The target is a heme-degrading monooxygenase from Geobacillus: MTAMYLVANEIRVKKGFASQLVKRFEERKGIEKAPGFVRLDILVNEQPNNYDEVRVCTMWETKDAFIGWTKSEAFRKAHDQRGKAPLDYVLGNQMYAYEVALTFGG

The starting design is an 88-residue minibinder: SEEEEIDEELIDKVSELVIELMFALSGIGYSELETDEEVEEFIEEVKDKLKDILESTDNEEIREFVEDILYELEEKGAKAFLLYLFEV

The two are predicted to dock like this:
């Protein structure tokens, strides 16, 4: 209720393709204007041998703020892309959601 | 106002279903099992609820969004929301 909320999408891509996926996130797509949006972090981990990991982390003031975004026109327009070719270098993903228990820093 | 309250309730229901789909369908295309019977039953339940929503409103924005979701589920099954993962 009052806890901040973090939604993470762990994306695995073919080894060597992390930078290509990161470029897809360079343009803003409206989430940054959603009420209660705090921050978007795009993280890269190239330690695995057989893939690269790109983790898309969105932080929200509350869980309700995240849910509010899923109801928005911006969210709907982002997912109104029928016929768009899939990214051939994506191997898989896993979604995670967290209540933020503690956070420090600036 | 009455129709606006009904539409808001329907948008809430669609949002809940989308979130459930995003989390329930994540990992499936990459697991040792591509799809199991429980996931397929869940997808069919969501499709039925979405079809009921289409019959409950004349609001074109809601109808178009729900129709897009149904189309993705029909065409891609458990992999329906893969592209949604990058739309932030």
């Amino acid at each position: 209720m009052t806890a901040m909320y973090l939604v993470a999408n762990e994306i695995r891509v073919k080894k060597g393709f992390a930078s290509q996926l990161v470029k897809r996130f360079e343009e803003r797509k409206g989430i940054e204007k959603a009420p209660g949006f705090v921050r978007l972090d795009i993280l890269v981990n190239e330690q695995p041998n057989n893939y690269d990991e790109v983790r898309v982390c969105t932080m929200w003031e509350t869980k309700d703020a995240f849910i509010g975004w899923t109801k928005s026109e911006a969210f709907r327009k982002a997912h109104d892309q029928r016929g768009k070719a899939p990214l051939d270098y994506v191997l898989g993903n896993q979604m995670y959601a967290y209540e933020v228990a503690l956070t420090f820093g600036g | 106002s009455e129709e606006e309250e009904i539409d808001e309730e329907l948008i809430d229901k669609v949002s809940e279903l989308v979130i459930e789909l995003m989390f329930a369908l994540s990992g499936i295309g990459y697991s040792e099992l591509e799809t199991d019977e429980e996931v397929e039953e869940f997808i069919e339940e969501v499709k039925d609820k979405l079809k009921d929503i289409l019959e409950s409103t004349d609001n074109e924005e809601i109808r178009e969004f729900v129709e897009d979701i149904l189309y993705e589920l029909e065409e891609k099954g458990a992999k329906a929301f893969l592209l949604y993962l990058f739309e932030v």

The site takes in the target's helical residues around F25 and from F66 to R76, strand residues including N9, I11 and L91 to A97, and nearby loops. The binder meets it with helices 1, 3 and 4, the loop after helix 1, and its tail. All structures and binding effects here are computed, not measured, and may be mistaken. Each mutant is built on and compared with the template, the best design so far.

What does Y84N/F86M do in binder helix 4? The mutant ranks lower, and the starting design remains the template. N84 keeps Y84's contact with target H79 and adds a hydrogen bond to Q81. However, F86 nestles among target I11, F25, L87 and V90, whereas M86 only grazes N9 and F25. The pose shifts too, suggesting that the new polar contact cannot make up for lost hydrophobic packing.

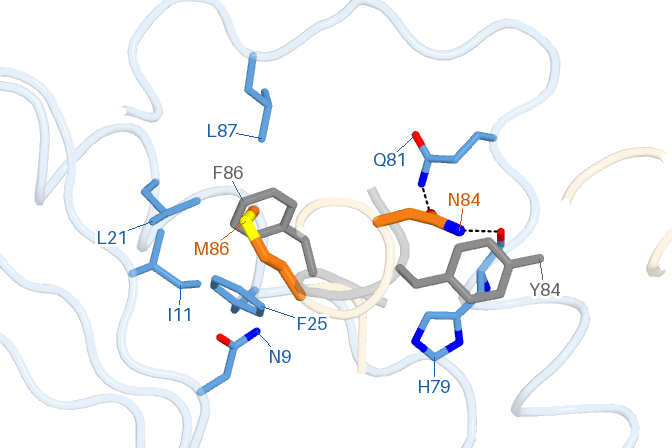
Y84N/F86M near target F25, H79 and Q81, with old side chains gray, new ones orange and target residues blue. These views use one predicted model apiece and draw its polar contacts as dashes; the text follows the consensus of the predictions, so the two can differ.

How does I11L/G29P fare? It ranks higher and becomes the template. In helix 1, binder L11 rests against target K71 as isoleucine did, and loop position 29 has no steady target contact either way. The contacts do not explain the gain, though leucine generally suits helices and proline can stiffen a loop.

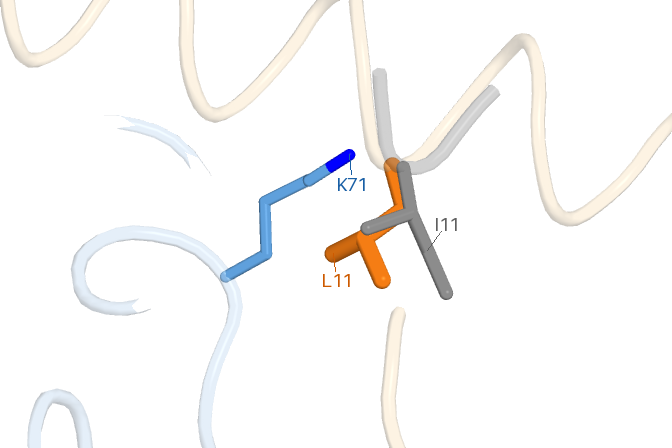
I11L beside target K71.

What about D12N/Y84N? This pair is predicted to bind far more weakly and is dropped. In helix 1, D12 forms a salt bridge with target K71, which neutral N12 scarcely reaches. N84 again hydrogen-bonds to target Q81, but binder L11 and I19 lose their packing against target K71 and F66. The missing charge may loosen the helix's hold, although Y84N could share the blame.

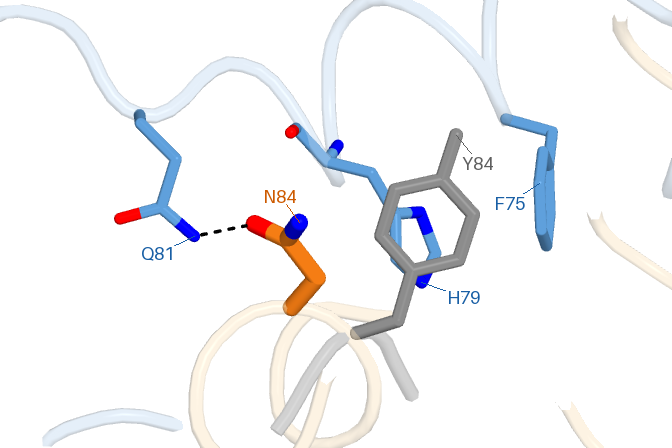
Y84N with target F75, H79 and Q81.

Where does D7N/L83E rank? It ranks better, and both mutations are carried forward. Position 7 in helix 1 has no steady target contact before or after. In helix 4, E83 lies against target L87 and V90 as leucine did, presumably using the nonpolar stem of its side chain. Elsewhere, binder M22 and S26 gain packing against target M95 and N93, which may help, but neither mutation can be credited alone.

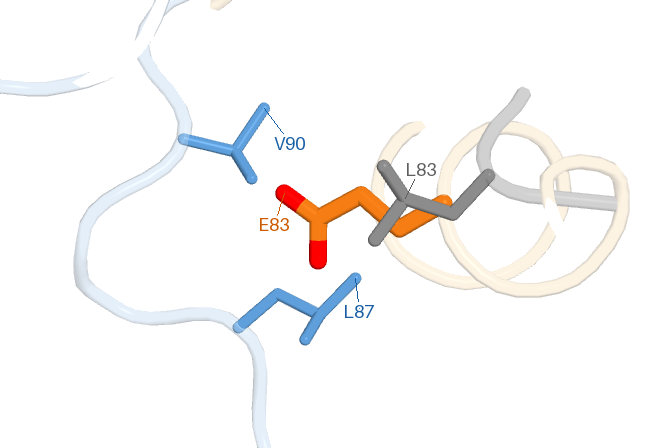
L83E beside target L87 and V90.

What follows from S26Q/Y30R, in the loop after helix 1? The mutant ranks far worse and is discarded, with no reliable placement on the target. In the template, S26 hydrogen-bonds to target Q94 and the backbone of M95, while Y30 lies along V90, L91 and G92. Longer glutamine may not fit serine's close approach to the strand, and arginine brings charge to a largely nonpolar patch.

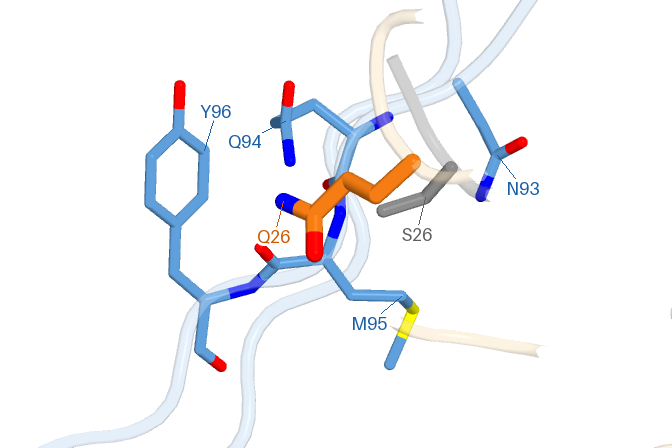
S26Q, laid onto the template's pose, with target N93, Q94, M95 and Y96.

How does F86Q/E87V compare? It is predicted to be very damaging, so the template stays. The mutant's pose is uncertain. F86 normally sits among target N9, I11, L87, V90 and N93, and the tail's E87 forms salt bridges with target R24 and K29. Putting a polar group in the hydrophobic pocket and a nonpolar one beside the positive charges plausibly spoils both fits.

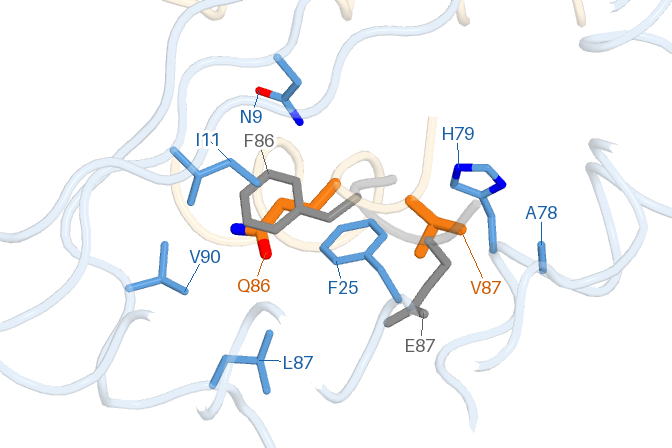
F86Q/E87V with target N9, I11, F25, H79, L87 and V90.

What is the effect of S26I/F86Y? This mutant ranks far lower and is set aside. No dependable pose emerges. Isoleucine lacks the hydroxyl that serine offers the target strand at Q94 and M95, while tyrosine adds one to the ring beside target I11, L87 and V90. Either change could be responsible.

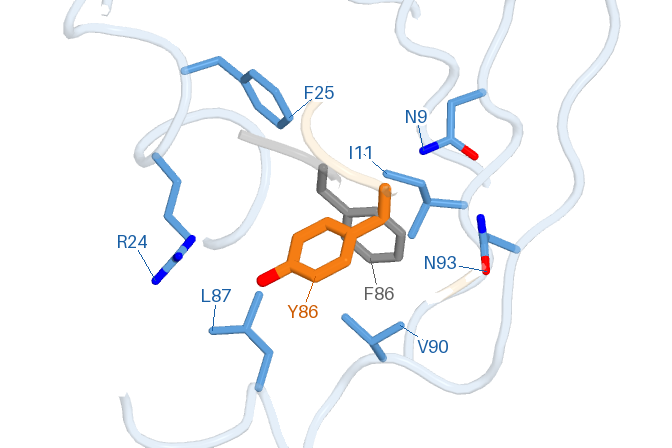
F86Y among target N9, I11, F25, L87 and V90.

And S26T/A80T? The pair ranks far worse and is not kept, again without a trustworthy pose. A80, in helix 4, only brushes target Q81. Threonine preserves the hydroxyl at position 26, but its extra methyl may crowd the target strand. It also favors helices less than alanine does, so position 80 could contribute.

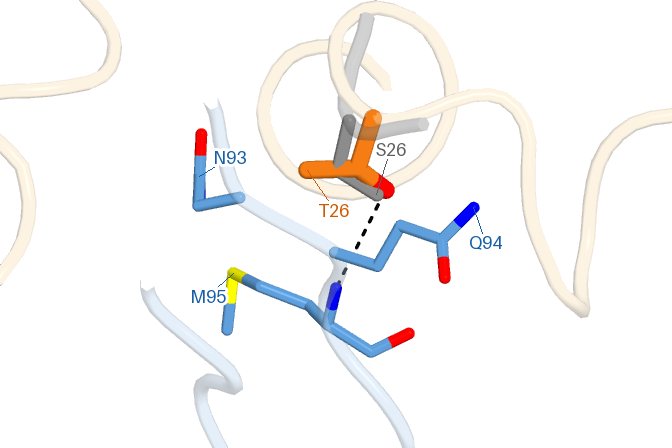
S26T beside target N93, Q94 and M95.

What happens with D12V/E87M? Predicted binding is much weaker, and the template is unchanged. V12 hardly meets target K71, where D12 made a salt bridge. M87 keeps a backbone hydrogen bond to target H79 and leans against that residue, but gives up E87's salt bridges with R24 and K29. Nonpolar contact appears a poor replacement for charge pairing.

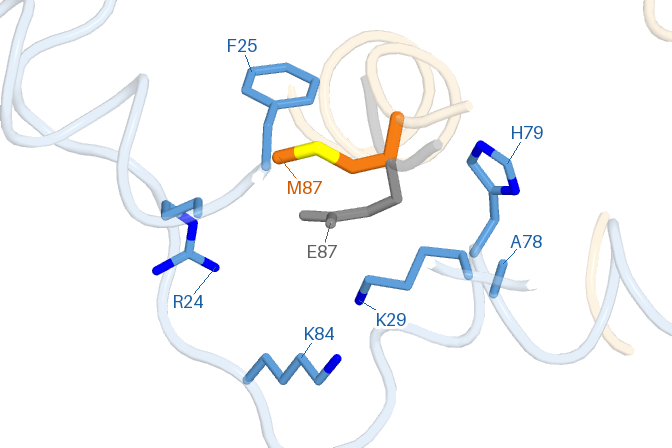
E87M with target R24, K29 and H79.

How does F65Y/L82V turn out? It is predicted to be advantageous and becomes the new template. In helix 3, F65 lies against target R76. Y65 keeps that contact, adds packing with F75, and hydrogen-bonds to the backbone of target T70. Position 82 in helix 4 only skims target N93 with either side chain. The tyrosine hydroxyl is the likelier source of the gain, though it is not tested alone.

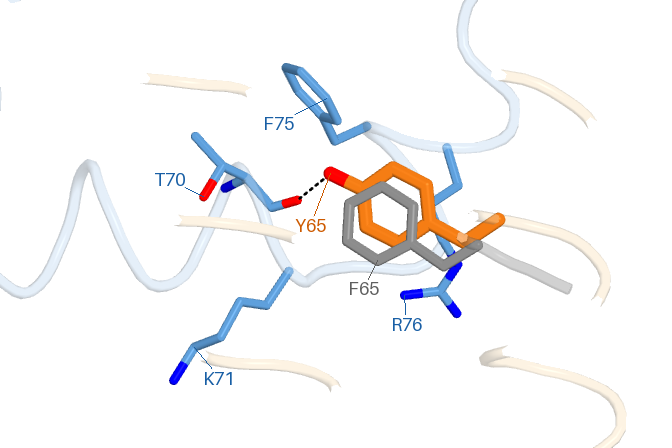
F65Y with target T70, K71, F75 and R76.

What does E60K/L73I do in helix 3? The mutant ranks far lower and is left behind. Neither position has steady target contact before or after, yet the pose shifts, and binder L11, D12 and S15 lose interactions with target K71 and T70. The cause looks indirect, perhaps the charge reversal or altered packing within the binder.

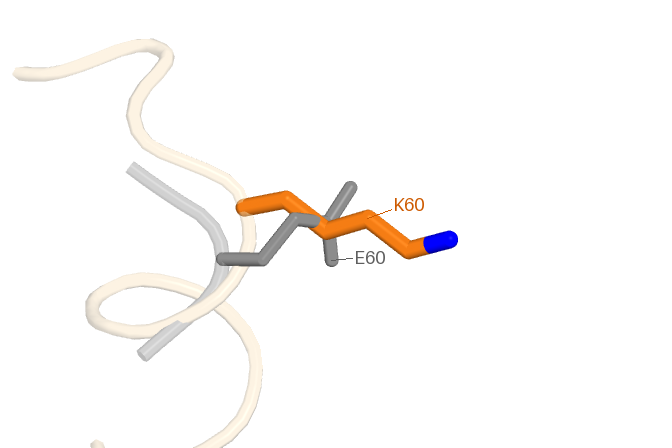
E60K, with the template laid onto the new pose and no target residue near enough to draw.

How does F86M/E87G rank? It ranks far worse, so neither mutation is adopted. M86 still meets target I11, L87 and N93 but loses N9 and V90. Glycine removes E87's salt bridges with target R24 and K29, and binder V88 loses its packing against target L40 and V56. A more flexible tail with no charge at position 87 may seat poorly.

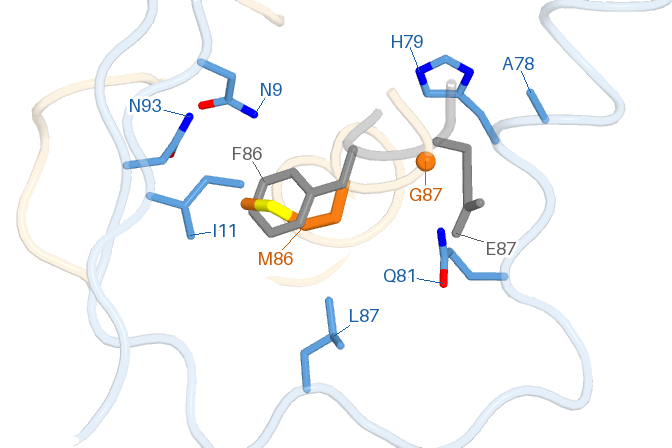
F86M/E87G with target N9, I11, H79, L87 and N93.

What comes of Y30A/K76G? The pair is predicted to be tolerated, ranking about level with the template, which is retained. A30 gives up tyrosine's contacts with target V90 and G92 but still meets L91, forming a hydrogen bond with it between backbones. K76, in helix 3, only grazes target G83 and K84, and glycine has no steady contact. The ring at position 30 thus seems dispensable, which points more toward S26Q or the added arginine in the earlier S26Q/Y30R mutant.

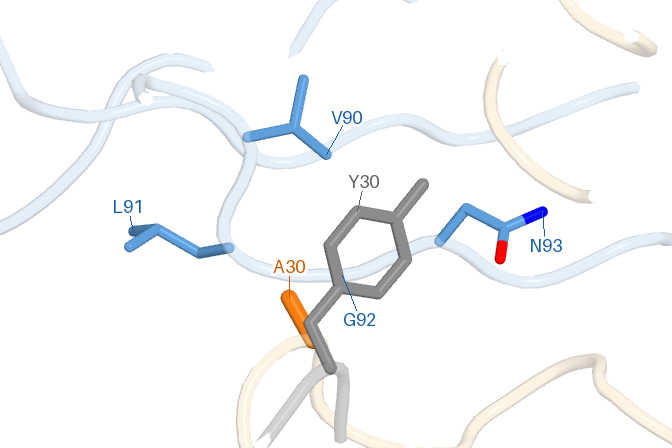
Y30A along target V90, L91, G92 and N93.

What about L21H/F86M? It is predicted to bind far more weakly and is rejected. Binder position 21, in helix 1, has no steady target contact with either residue. M86 retains only target I11 and V90 from phenylalanine's pocket, and binder S15 and V18 lose contacts with target T70 and F75. Methionine again seems to fill the pocket less well, while histidine may unsettle helix 1.

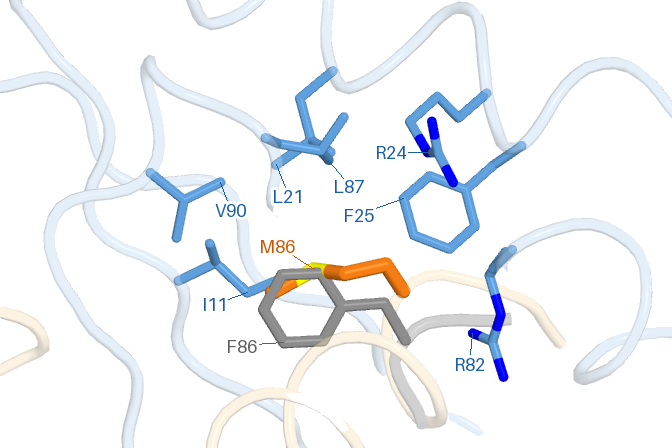
F86M with target I11, F25, L87 and V90.

How does F23M/L85N fare? It ranks far lower and is not carried forward. The mutant has no convincing pose. In the template, F23 of helix 1 covers target M95, Y96 and A97, whereas L85 of helix 4 just brushes target F75. Losing a broad, rigid ring against the strand is a plausible cause, though polar N85 may also matter.

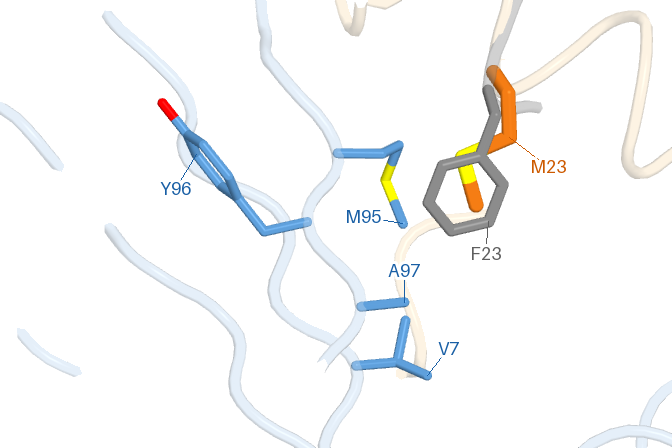
F23M, laid onto the template's pose, with target V7, M95, Y96 and A97.

Where does F86Y/E87M land? The mutant ranks worse, and the template stands. Y86 still occupies the pocket, against target I11, F25, L87 and V90. M87 exchanges the salt bridges with target R24 and K29 for packing against F25 and R28, while binder V88 loses target F25, I31 and L40. Tyrosine can evidently be accommodated, so the cost may lie in the lost charge and tail packing.

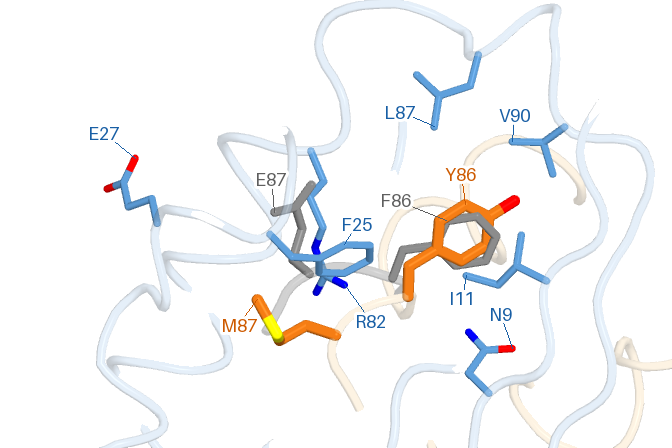
F86Y/E87M with target N9, I11, F25, L87 and V90.

What is the result of F23M/E83S? It is predicted to be very damaging and is not adopted. Its placement on the target is unresolved. Methionine replaces the ring against target M95 to A97, and short serine replaces E83, which rests against target L87 and hydrogen-bonds to its backbone. Both mutants containing F23M lack a reliable pose, implicating that mutation without isolating it.

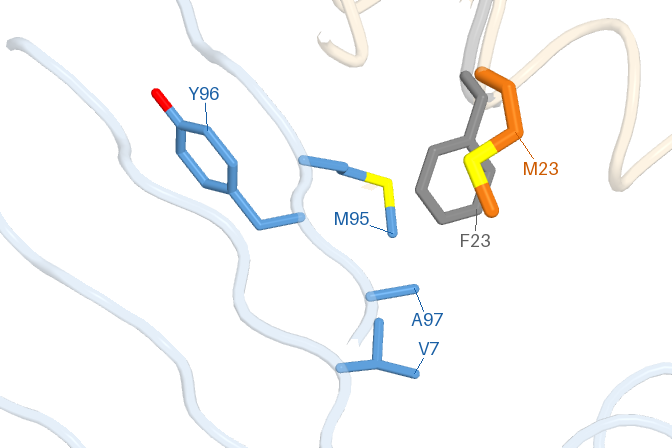
F23M with target V7, M95, Y96 and A97.

The best design overall carries D7N/I11L/G29P/F65Y/L82V/L83E, ranks far better than the start, and has a confidently predicted interface: SEEEEINEELLDKVSELVIELMFALSGIPYSELETDEEVEEFIEEVKDKLKDILESTDNEEIREYVEDILYELEEKGAKAFVEYLFEV

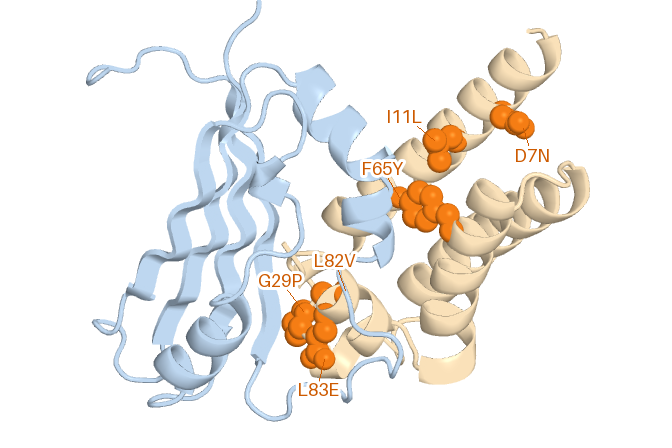
The final complex, with the target pale blue, the binder pale orange and side chains that differ from the start as orange spheres.

The predictions favor a binder with phenylalanine at position 23, against target M95 to A97, and at position 86, in the pocket around target I11, L87 and V90. Beside these, they favor small, polar S26 bonding to the target strand and nonpolar V88 against target F25, I31, L40 and V56. Acidic binder residues match the target's positive charges: D12 with K71, E61 with R76, and E87 with R24 and K29. Binder Y65 and E83 suit places where a side chain can both pack and hydrogen-bond to target backbone, whereas position 30 can apparently be small.

The predictions argue against enlarging S26, replacing the ring at 23 or 86 with a flexible chain, or removing the charge at 12 or 87. Asparagine at 84 shows no benefit, and even positions away from the target need care. Because every mutant carries a pair of mutations, each single-residue preference remains an inference.